# Designing a nanobody against a Symploca histidine phosphatase family protein

The target is a histidine phosphatase family protein from an unclassified Symploca; the sequence used may be just one domain of it.

Target sequence: MTENWTVIHFVRHGEVFNPGNIYYGRLMGFPLSHLGREKLSCTKDYFQQNSIAAIYRSPQLRTQQTAEIIKENQPSGSIFTTDLLNEVHSPYDGRPLDELKAIDFDVYTGSSREFEQPNDVLSRGLAFIRGICTGHISQEVIAVTHGDLIAFIRLWAEKKECTPANKADIYKNSLNYGSITTLTFEPKPSAQLIDWKYVDPTIDN

Starting nanobody: QVQLQESGGGLVQAGGSLRLSCAVSGIDITDYPMYWYRQAPGKQRELVAIIVTDAFRLYADSAKGRFTISRDNTKNTVYLQMDNLKPEDTAVYYCNARDASGNYWGQGTQVTVSS

A model of the two together, with the target as the first chain:
Amino acid sequence: MTENWTVIHFVRHGEVFNPGNIYYGRLMGFPLSHLGREKLSCTKDYFQQNSIAAIYRSPQLRTQQTAEIIKENQPSGSIFTTDLLNEVHSPYDGRPLDELKAIDFDVYTGSSREFEQPNDVLSRGLAFIRGICTGHISQEVIAVTHGDLIAFIRLWAEKKECTPANKADIYKNSLNYGSITTLTFEPKPSAQLIDWKYVDPTIDN
Amino acid sequence: QVQLQESGGGLVQAGGSLRLSCAVSGIDITDYPMYWYRQAPGKQRELVAIIVTDAFRLYADSAKGRFTISRDNTKNTVYLQMDNLKPEDTAVYYCNARDASGNYWGQGTQVTVSS
Repeated sequence: MTENWTVIHFVRHGEVFNPGNIYYGRLMGFPLSHLGREKLSCTKDYFQQNSIAAIYRSPQLRTQQTAEIIKENQPSGSIFTTDLLNEVHSPYDGRPLDELKAIDFDVYTGSSREFEQPNDVLSRGLAFIRGICTGHISQEVIAVTHGDLIAFIRLWAEKKECTPANKADIYKNSLNYGSITTLTFEPKPSAQLIDWKYVDPTIDN
Repeated sequence: QVQLQESGGGLVQAGGSLRLSCAVSGIDITDYPMYWYRQAPGKQRELVAIIVTDAFRLYADSAKGRFTISRDNTKNTVYLQMDNLKPEDTAVYYCNARDASGNYWGQGTQVTVSS
């Protein structure tokens, strides 16, 4: 179907083992939960018929483990790590999740200049997209990353303002763990976004 | 006609280094993303490194921190510097270029890393 298109499948990592119920952000040592691993078989199987040229991932352990599960059905797809796909750099790492819930996961408003704002996250997501559109002409890739980055890319695709409130709206009905947000682009030189779609393989199967 | 010619392979001891070269004719390498692949015996060919622009270079996890892709525009040549080589790096290494109309491969160069 997309023989001359470039296709990027953004995958939100699986559920994380988090017995302390904290905002793990960029903290080290947060692996996938047992259930998270089990449910990712649906995500792995979703790509069974796709010829994936490469799997890109965030540097976080949970995204590494998610990418490795997906690769079980992609023996030719090498895994690449890039900081462009990393979790938000925020002041909330290690905080109780109840604090984050009370602010509707708005880790941006009122934070100091050393932390990311929505447009900082979107900017590196768009840099990643540009790199794939140039380096993977007419190929399909998978990008294993985090909810906020995917949400801001979705807002960009929908031509909506990149704000914490609009990001929160995306989460209301989408971006489940292991879900897939696919963007399709014309090849260079145009590289225009043609379409996007959302799939939760644990439900939409 | 686009032609790619790899060289620089050989036998090296574990922990050693090699520099592969890919001489390119028929296209200007500054206008195209360039790739290194490898294929170990009995395995499928895998992507190892990409140079899209001088500022955008990517490496497979198996190569990151040990391999460096680069280019010399005056020689129209792409390089793969391979350091701290391991026996599992033993493979035929291929240079690749692609555009909207074609997918061009070299003949490959053998790299063998002894323990």

The site spans a target strand around Phe80 and a helix ending near Thr134 and Gly135, with neighbouring loops. The nanobody meets it with its binding loops (CDRs) and framework. Numbering is sequential along each chain rather than following an antibody scheme.

All structures and outcomes here are computed, not measured in a laboratory. Each step mutates the working design, the best nanobody so far, and is compared with it.

## Step 1: isoleucine 50 to lysine, valine 52 to isoleucine, tyrosine 59 to methionine

Do these CDR2 mutations strengthen, weaken or preserve binding?

Prediction: They weaken it greatly. Ile50 lies against the target's Phe80 and His136, Val52 meets its Thr134, and Tyr59 only grazes the strand. The variant has no reliable placement. Burying a charged lysine may be costly, but no mutation is isolated.

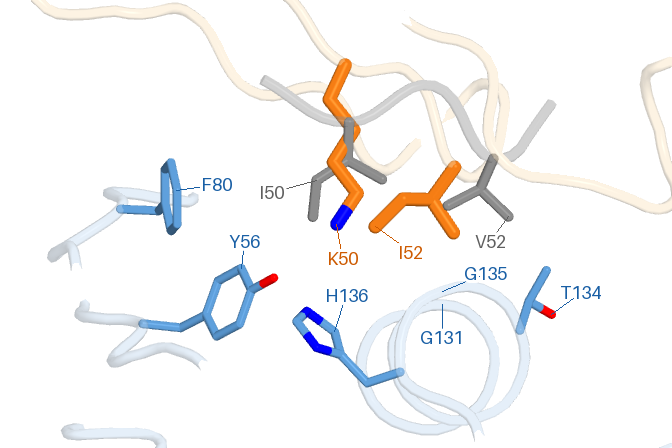
Valine 52 to isoleucine and isoleucine 50 to lysine near target Phe80, Thr134 and His136, with old side chains gray, new ones orange and target residues blue. Here and below, any dashes link polar atoms that lie close in one sampled model; the text goes by what most predictions agree on, which may be fewer bonds.

## Step 2: isoleucine 50 to valine, tyrosine 59 to leucine, arginine 98 to phenylalanine

Does this trio push affinity up or down?

Prediction: Sharply down. Valine shortens the side chain facing the target's Phe80, while phenylalanine replaces CDR3's charged Arg98, which rests on its Gln139. No dependable complex emerges, leaving the cause open.

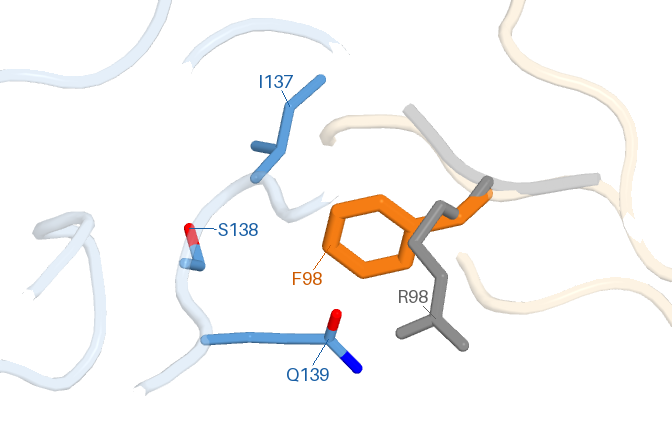
Arginine 98 to phenylalanine, overlaid on the earlier pose near target Ile137 and Gln139.

## Step 3: proline 33 to glutamine, isoleucine 50 to leucine, phenylalanine 56 to leucine

What is their effect on binding?

Prediction: Strongly negative. CDR1's Pro33 and CDR2's Phe56 cover the target's Gly135 and Gly131, where absent side chains allow a close approach. Reshaping both along with Ile50 may spoil the fit; the variant's position is uncertain.

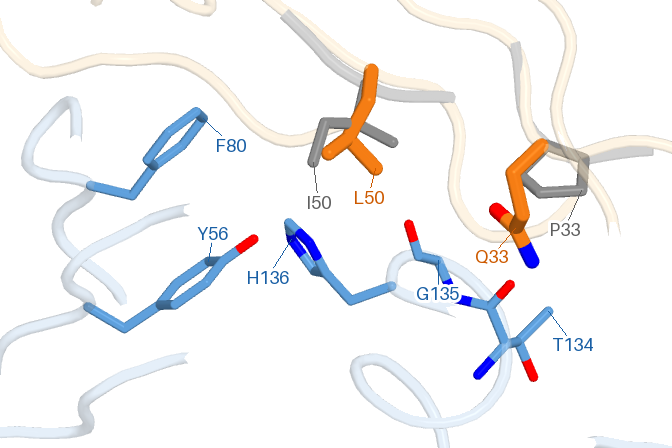
Proline 33 to glutamine and isoleucine 50 to leucine, overlaid on the earlier pose near target Phe80, Gly135 and His136.

## Step 4: arginine 98 to asparagine, aspartate 99 to threonine, alanine 100 to threonine

Is binding strengthened, weakened or preserved by these CDR3 mutations?

Prediction: Greatly strengthened. Where Arg98 leaned on the target's Gln139, Asn98 hydrogen-bonds to the backbone of its Ile137, a residue Pro33 now touches too. Position 99 still has no lasting contact, and Thr100 newly brushes the target's Asn4. A short amide plausibly suits this exposed backbone, though the three share the credit. All enter the working design.

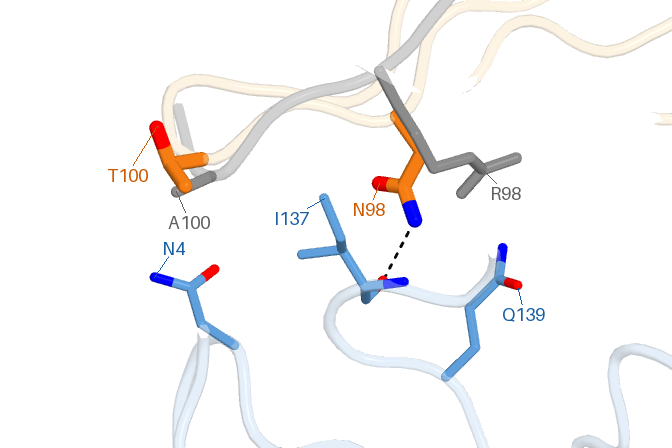
Arginine 98 to asparagine and alanine 100 to threonine near target Asn4, Ile137 and Gln139.

## Step 5: proline 33 to threonine, tyrosine 35 to isoleucine

Which way does this CDR1 pair move affinity?

Prediction: Far down. Pro33 sits on the target's Gly135 and Ile137, and Tyr35 hydrogen-bonds to the Gly135 backbone. Isoleucine's side chain cannot make that bond, and threonine lacks proline's rigidity. Either could explain why no convincing pose is found.

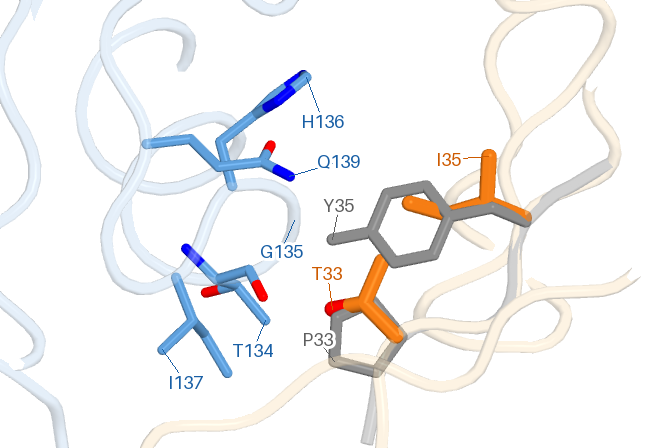
Proline 33 to threonine and tyrosine 35 to isoleucine, overlaid on the earlier pose near target Gly135 and Ile137.

## Step 6: isoleucine 50 to tyrosine

How does this single mutation affect binding?

Prediction: Very negatively. Ile50 nestles against the target's His136, whereas the tyrosine variant cannot be placed with confidence. Smaller replacements also appear in losing variants, so this spot may need isoleucine's particular shape.

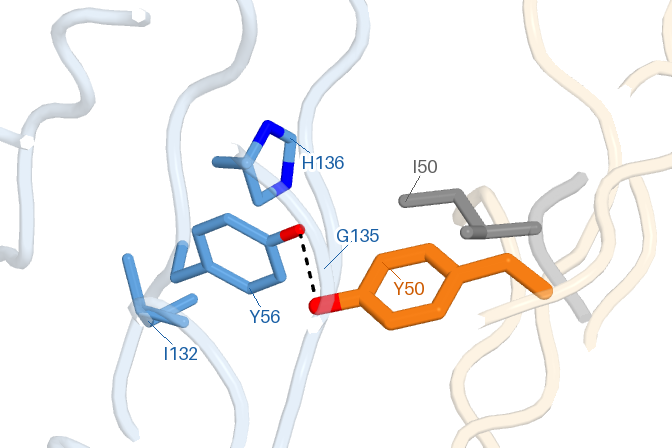
Isoleucine 50 to tyrosine near target Tyr56, Gly135 and His136.

## Step 7: proline 33 to asparagine, valine 52 to leucine

Would you expect stronger, weaker or unchanged binding?

Prediction: Much weaker. Asn33 trades the target's Gly135 and Ile137 for Thr134, hydrogen-bonding to its backbone. Leu52 leaves Thr134 and only skims Gly135. The binder's Ile50, Phe56 and Leu58 each lose a contact, which apparently outweighs the new bond.

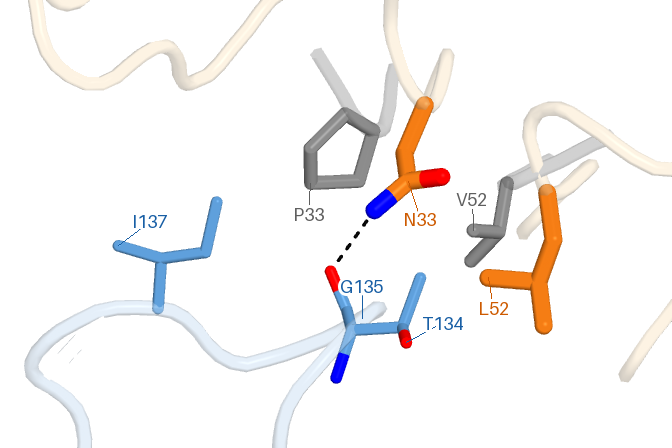
Proline 33 to asparagine and valine 52 to leucine near target Thr134, Gly135 and Ile137.

## Step 8: phenylalanine 56 to glutamine, leucine 58 to valine

Does affinity rise or fall with this CDR2 pair?

Prediction: It falls steeply. Phe56 covers the target's Gly131, and Leu58 meets its Tyr56 and Phe80. A polar glutamine and a shorter valine probably offer too little hydrophobic surface, though the variant yields no trustworthy structure to inspect.

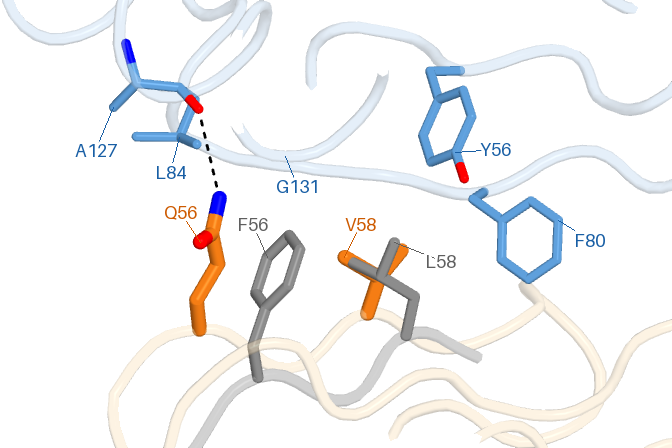
Leucine 58 to valine and phenylalanine 56 to glutamine near target Tyr56, Phe80 and Gly131.

## Step 9: proline 33 to phenylalanine, tyrosine 35 to phenylalanine, tyrosine 59 to asparagine

What do these mutations do to binding?

Prediction: The effect is negative. Phe33 spreads over the target's Gly131, Thr134 and Gly135 but leaves Ile137. Phe35, lacking a hydroxyl, touches Gly135 without hydrogen-bonding, and Asn59 stays peripheral. The binder's Ile50 and Asn98 find new partners, but Val52 and Phe56 lose their helix contacts, perhaps displaced by the ring at 33.

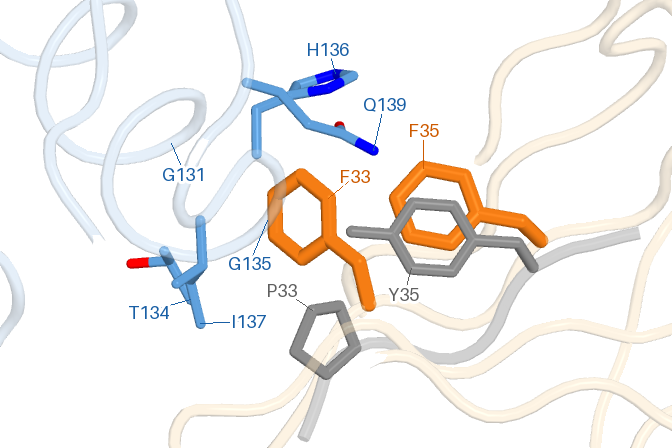
Proline 33 to phenylalanine and tyrosine 35 to phenylalanine near target Gly131, Thr134 and Gly135.

## Step 10: leucine 58 to phenylalanine

Does this mutation strengthen, weaken or preserve binding?

Prediction: It weakens it greatly. Phe58 meets the target's Tyr56 and Phe80, as leucine did. The binder's Ile50 and Phe56 gain contacts, while Pro33 loses the target's Ile137 and framework Arg45 loses a backbone hydrogen bond to its Ser76. These shifts do not readily explain so large a drop.

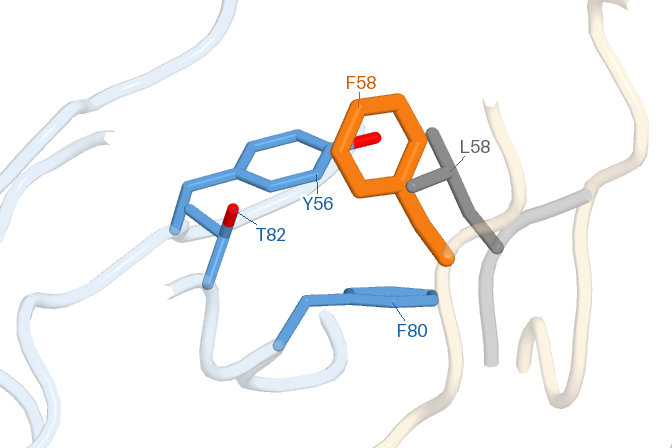
Leucine 58 to phenylalanine near target Tyr56, Phe80 and Thr82.

## Step 11: valine 52 to threonine

Is affinity pushed up or down?

Prediction: Far up. Thr52 keeps valine's contact with the target's Thr134 and adds Gly135. The binder's Thr53 forms a backbone-to-backbone hydrogen bond with Thr134, Asp54 makes a salt bridge to the target's Arg130, and Ile50 regains its Phe80. Arg45's bond and Phe56's contact with target Gly131 disappear. Similar in shape to valine but polar, threonine seems to let CDR2 settle against the helix end. It joins the working design.

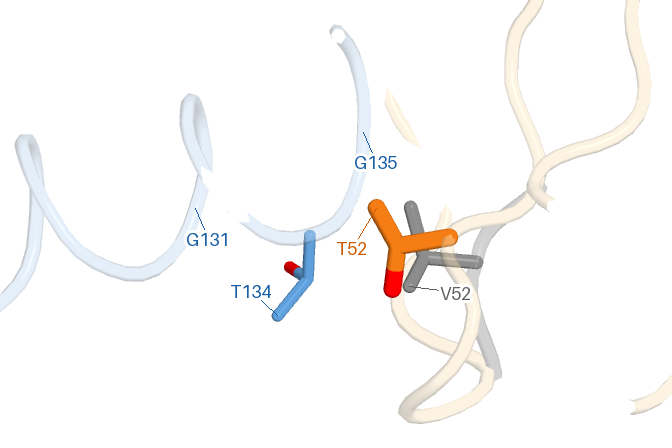
Valine 52 to threonine near target Gly131, Thr134 and Gly135.

## Step 12: threonine 53 to glutamine

What is this CDR2 mutation's effect on binding?

Prediction: Negative. Gln53 loses the backbone bond to the target's Thr134, only brushing it and Lys188. Asp54's salt bridge goes too, as do contacts from Ile50 and Thr52, although Arg45's bond returns. Threonine's branched side chain may help hold the loop's shape.

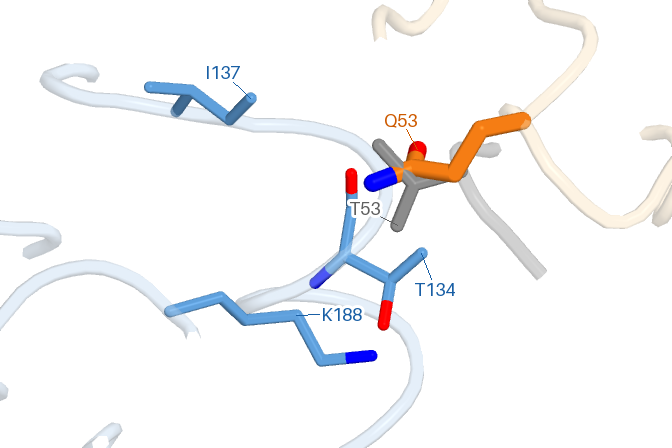
Threonine 53 to glutamine near target Thr134, Ile137 and Lys188.

## Step 13: proline 33 to glutamate, tyrosine 35 to proline, isoleucine 50 to threonine

Is binding stronger, weaker or the same?

Prediction: Much weaker, with no credible pose. Glutamate brings charge toward the target's Gly135 and Ile137, proline removes the hydroxyl that bonds to Gly135, and threonine adds polarity beside its Phe80 and His136. Any of these could be responsible.

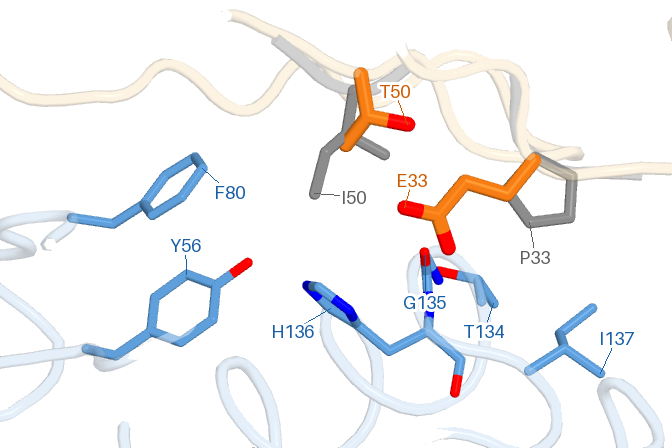
Proline 33 to glutamate and isoleucine 50 to threonine, overlaid on the earlier pose near target Phe80, Gly135 and Ile137.

## Step 14: aspartate 28 to threonine, leucine 58 to phenylalanine

Where does this pair take affinity, up or down?

Prediction: Up. Leu58 here touches only the target's Phe80, whereas Phe58 also reaches its Tyr56 and Gly131. The binder's Tyr35, Thr52 and Thr53 gain hydrogen bonds to target Gln139, Thr134 and Lys188 respectively, while Ile50 loses His136. Position 28, in CDR1, makes no lasting contact either way. The reversal from step 10 may reflect Thr52 reseating the loop, or an indirect effect of Thr28. Both mutations enter the working design.

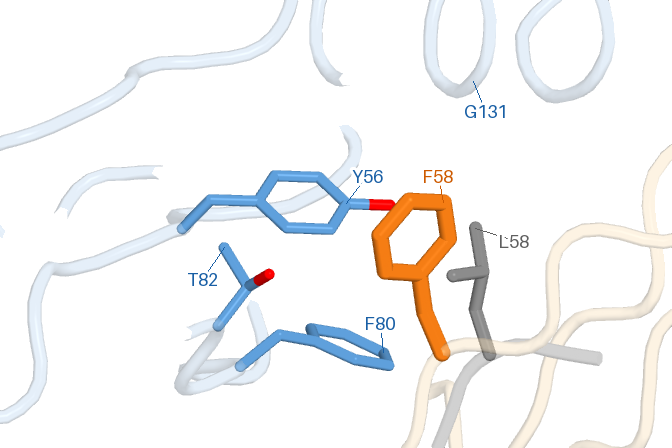
Leucine 58 to phenylalanine near target Tyr56, Phe80 and Gly131.

## Step 15: isoleucine 50 to serine, tyrosine 59 to methionine

How do these mutations affect binding?

Prediction: Very negatively, and the variant's placement is unresolved. Tyr59 only skims the target strand, so losing Ile50's hydrophobic contact with the target's Phe80 is the likelier cause, though it is not isolated.

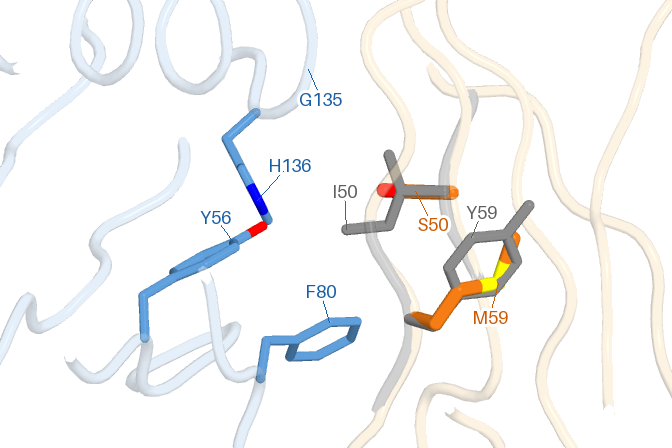
Isoleucine 50 to serine and tyrosine 59 to methionine, overlaid on the earlier pose near target Tyr56, Phe80 and His136.

## The resulting design

The best design overall comes from step 14 and carries Thr28, Thr52, Phe58, Asn98, Thr99 and Thr100. It is predicted to bind far better than the starting nanobody, with a confidently modelled interface.

Final sequence: QVQLQESGGGLVQAGGSLRLSCAVSGITITDYPMYWYRQAPGKQRELVAIITTDAFRFYADSAKGRFTISRDNTKNTVYLQMDNLKPEDTAVYYCNANTTSGNYWGQGTQVTVSS

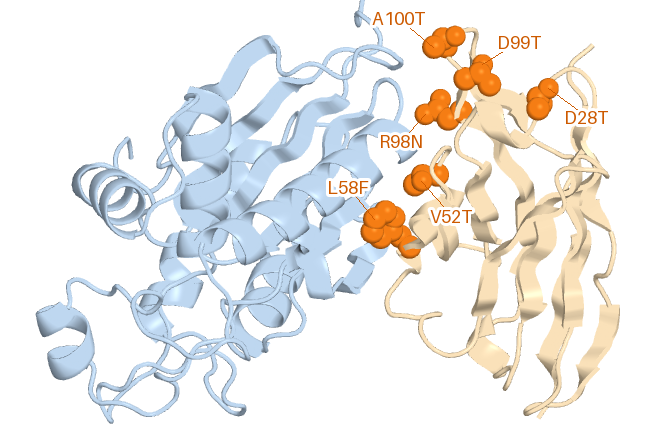
The whole final complex, with the target pale blue, the binder pale orange and side chains that differ from the start as orange spheres.

## What this target wants

The predictions favor hydrophobic cover between the target's strand and helix: binder Ile50 on Phe80, Phe56 along Ala127, Arg130 and Gly131, and Phe58 on Tyr56, Phe80 and Gly131. Phe58 is favored only with Thr52 and Thr28 present.

Around the helix end, they favor compact polar side chains: binder Thr52 and Thr53 at Thr134, Asp54 opposite Arg130, and Asn98 at the Ile137 backbone. Pro33 and Tyr35 supply a rigid ring and a hydroxyl at the target's Gly135.

Framework Leu47, Ala60, Asp61 and Lys64 hold the target strand from Ser78 to Thr81, with Asp61 also pairing with its Arg57; none is tested by mutation.

The predictions argue against lengthening Thr53 to glutamine or replacing Ile50, Pro33, Tyr35 or Phe56, although most of the evidence on those last four comes from combined mutations.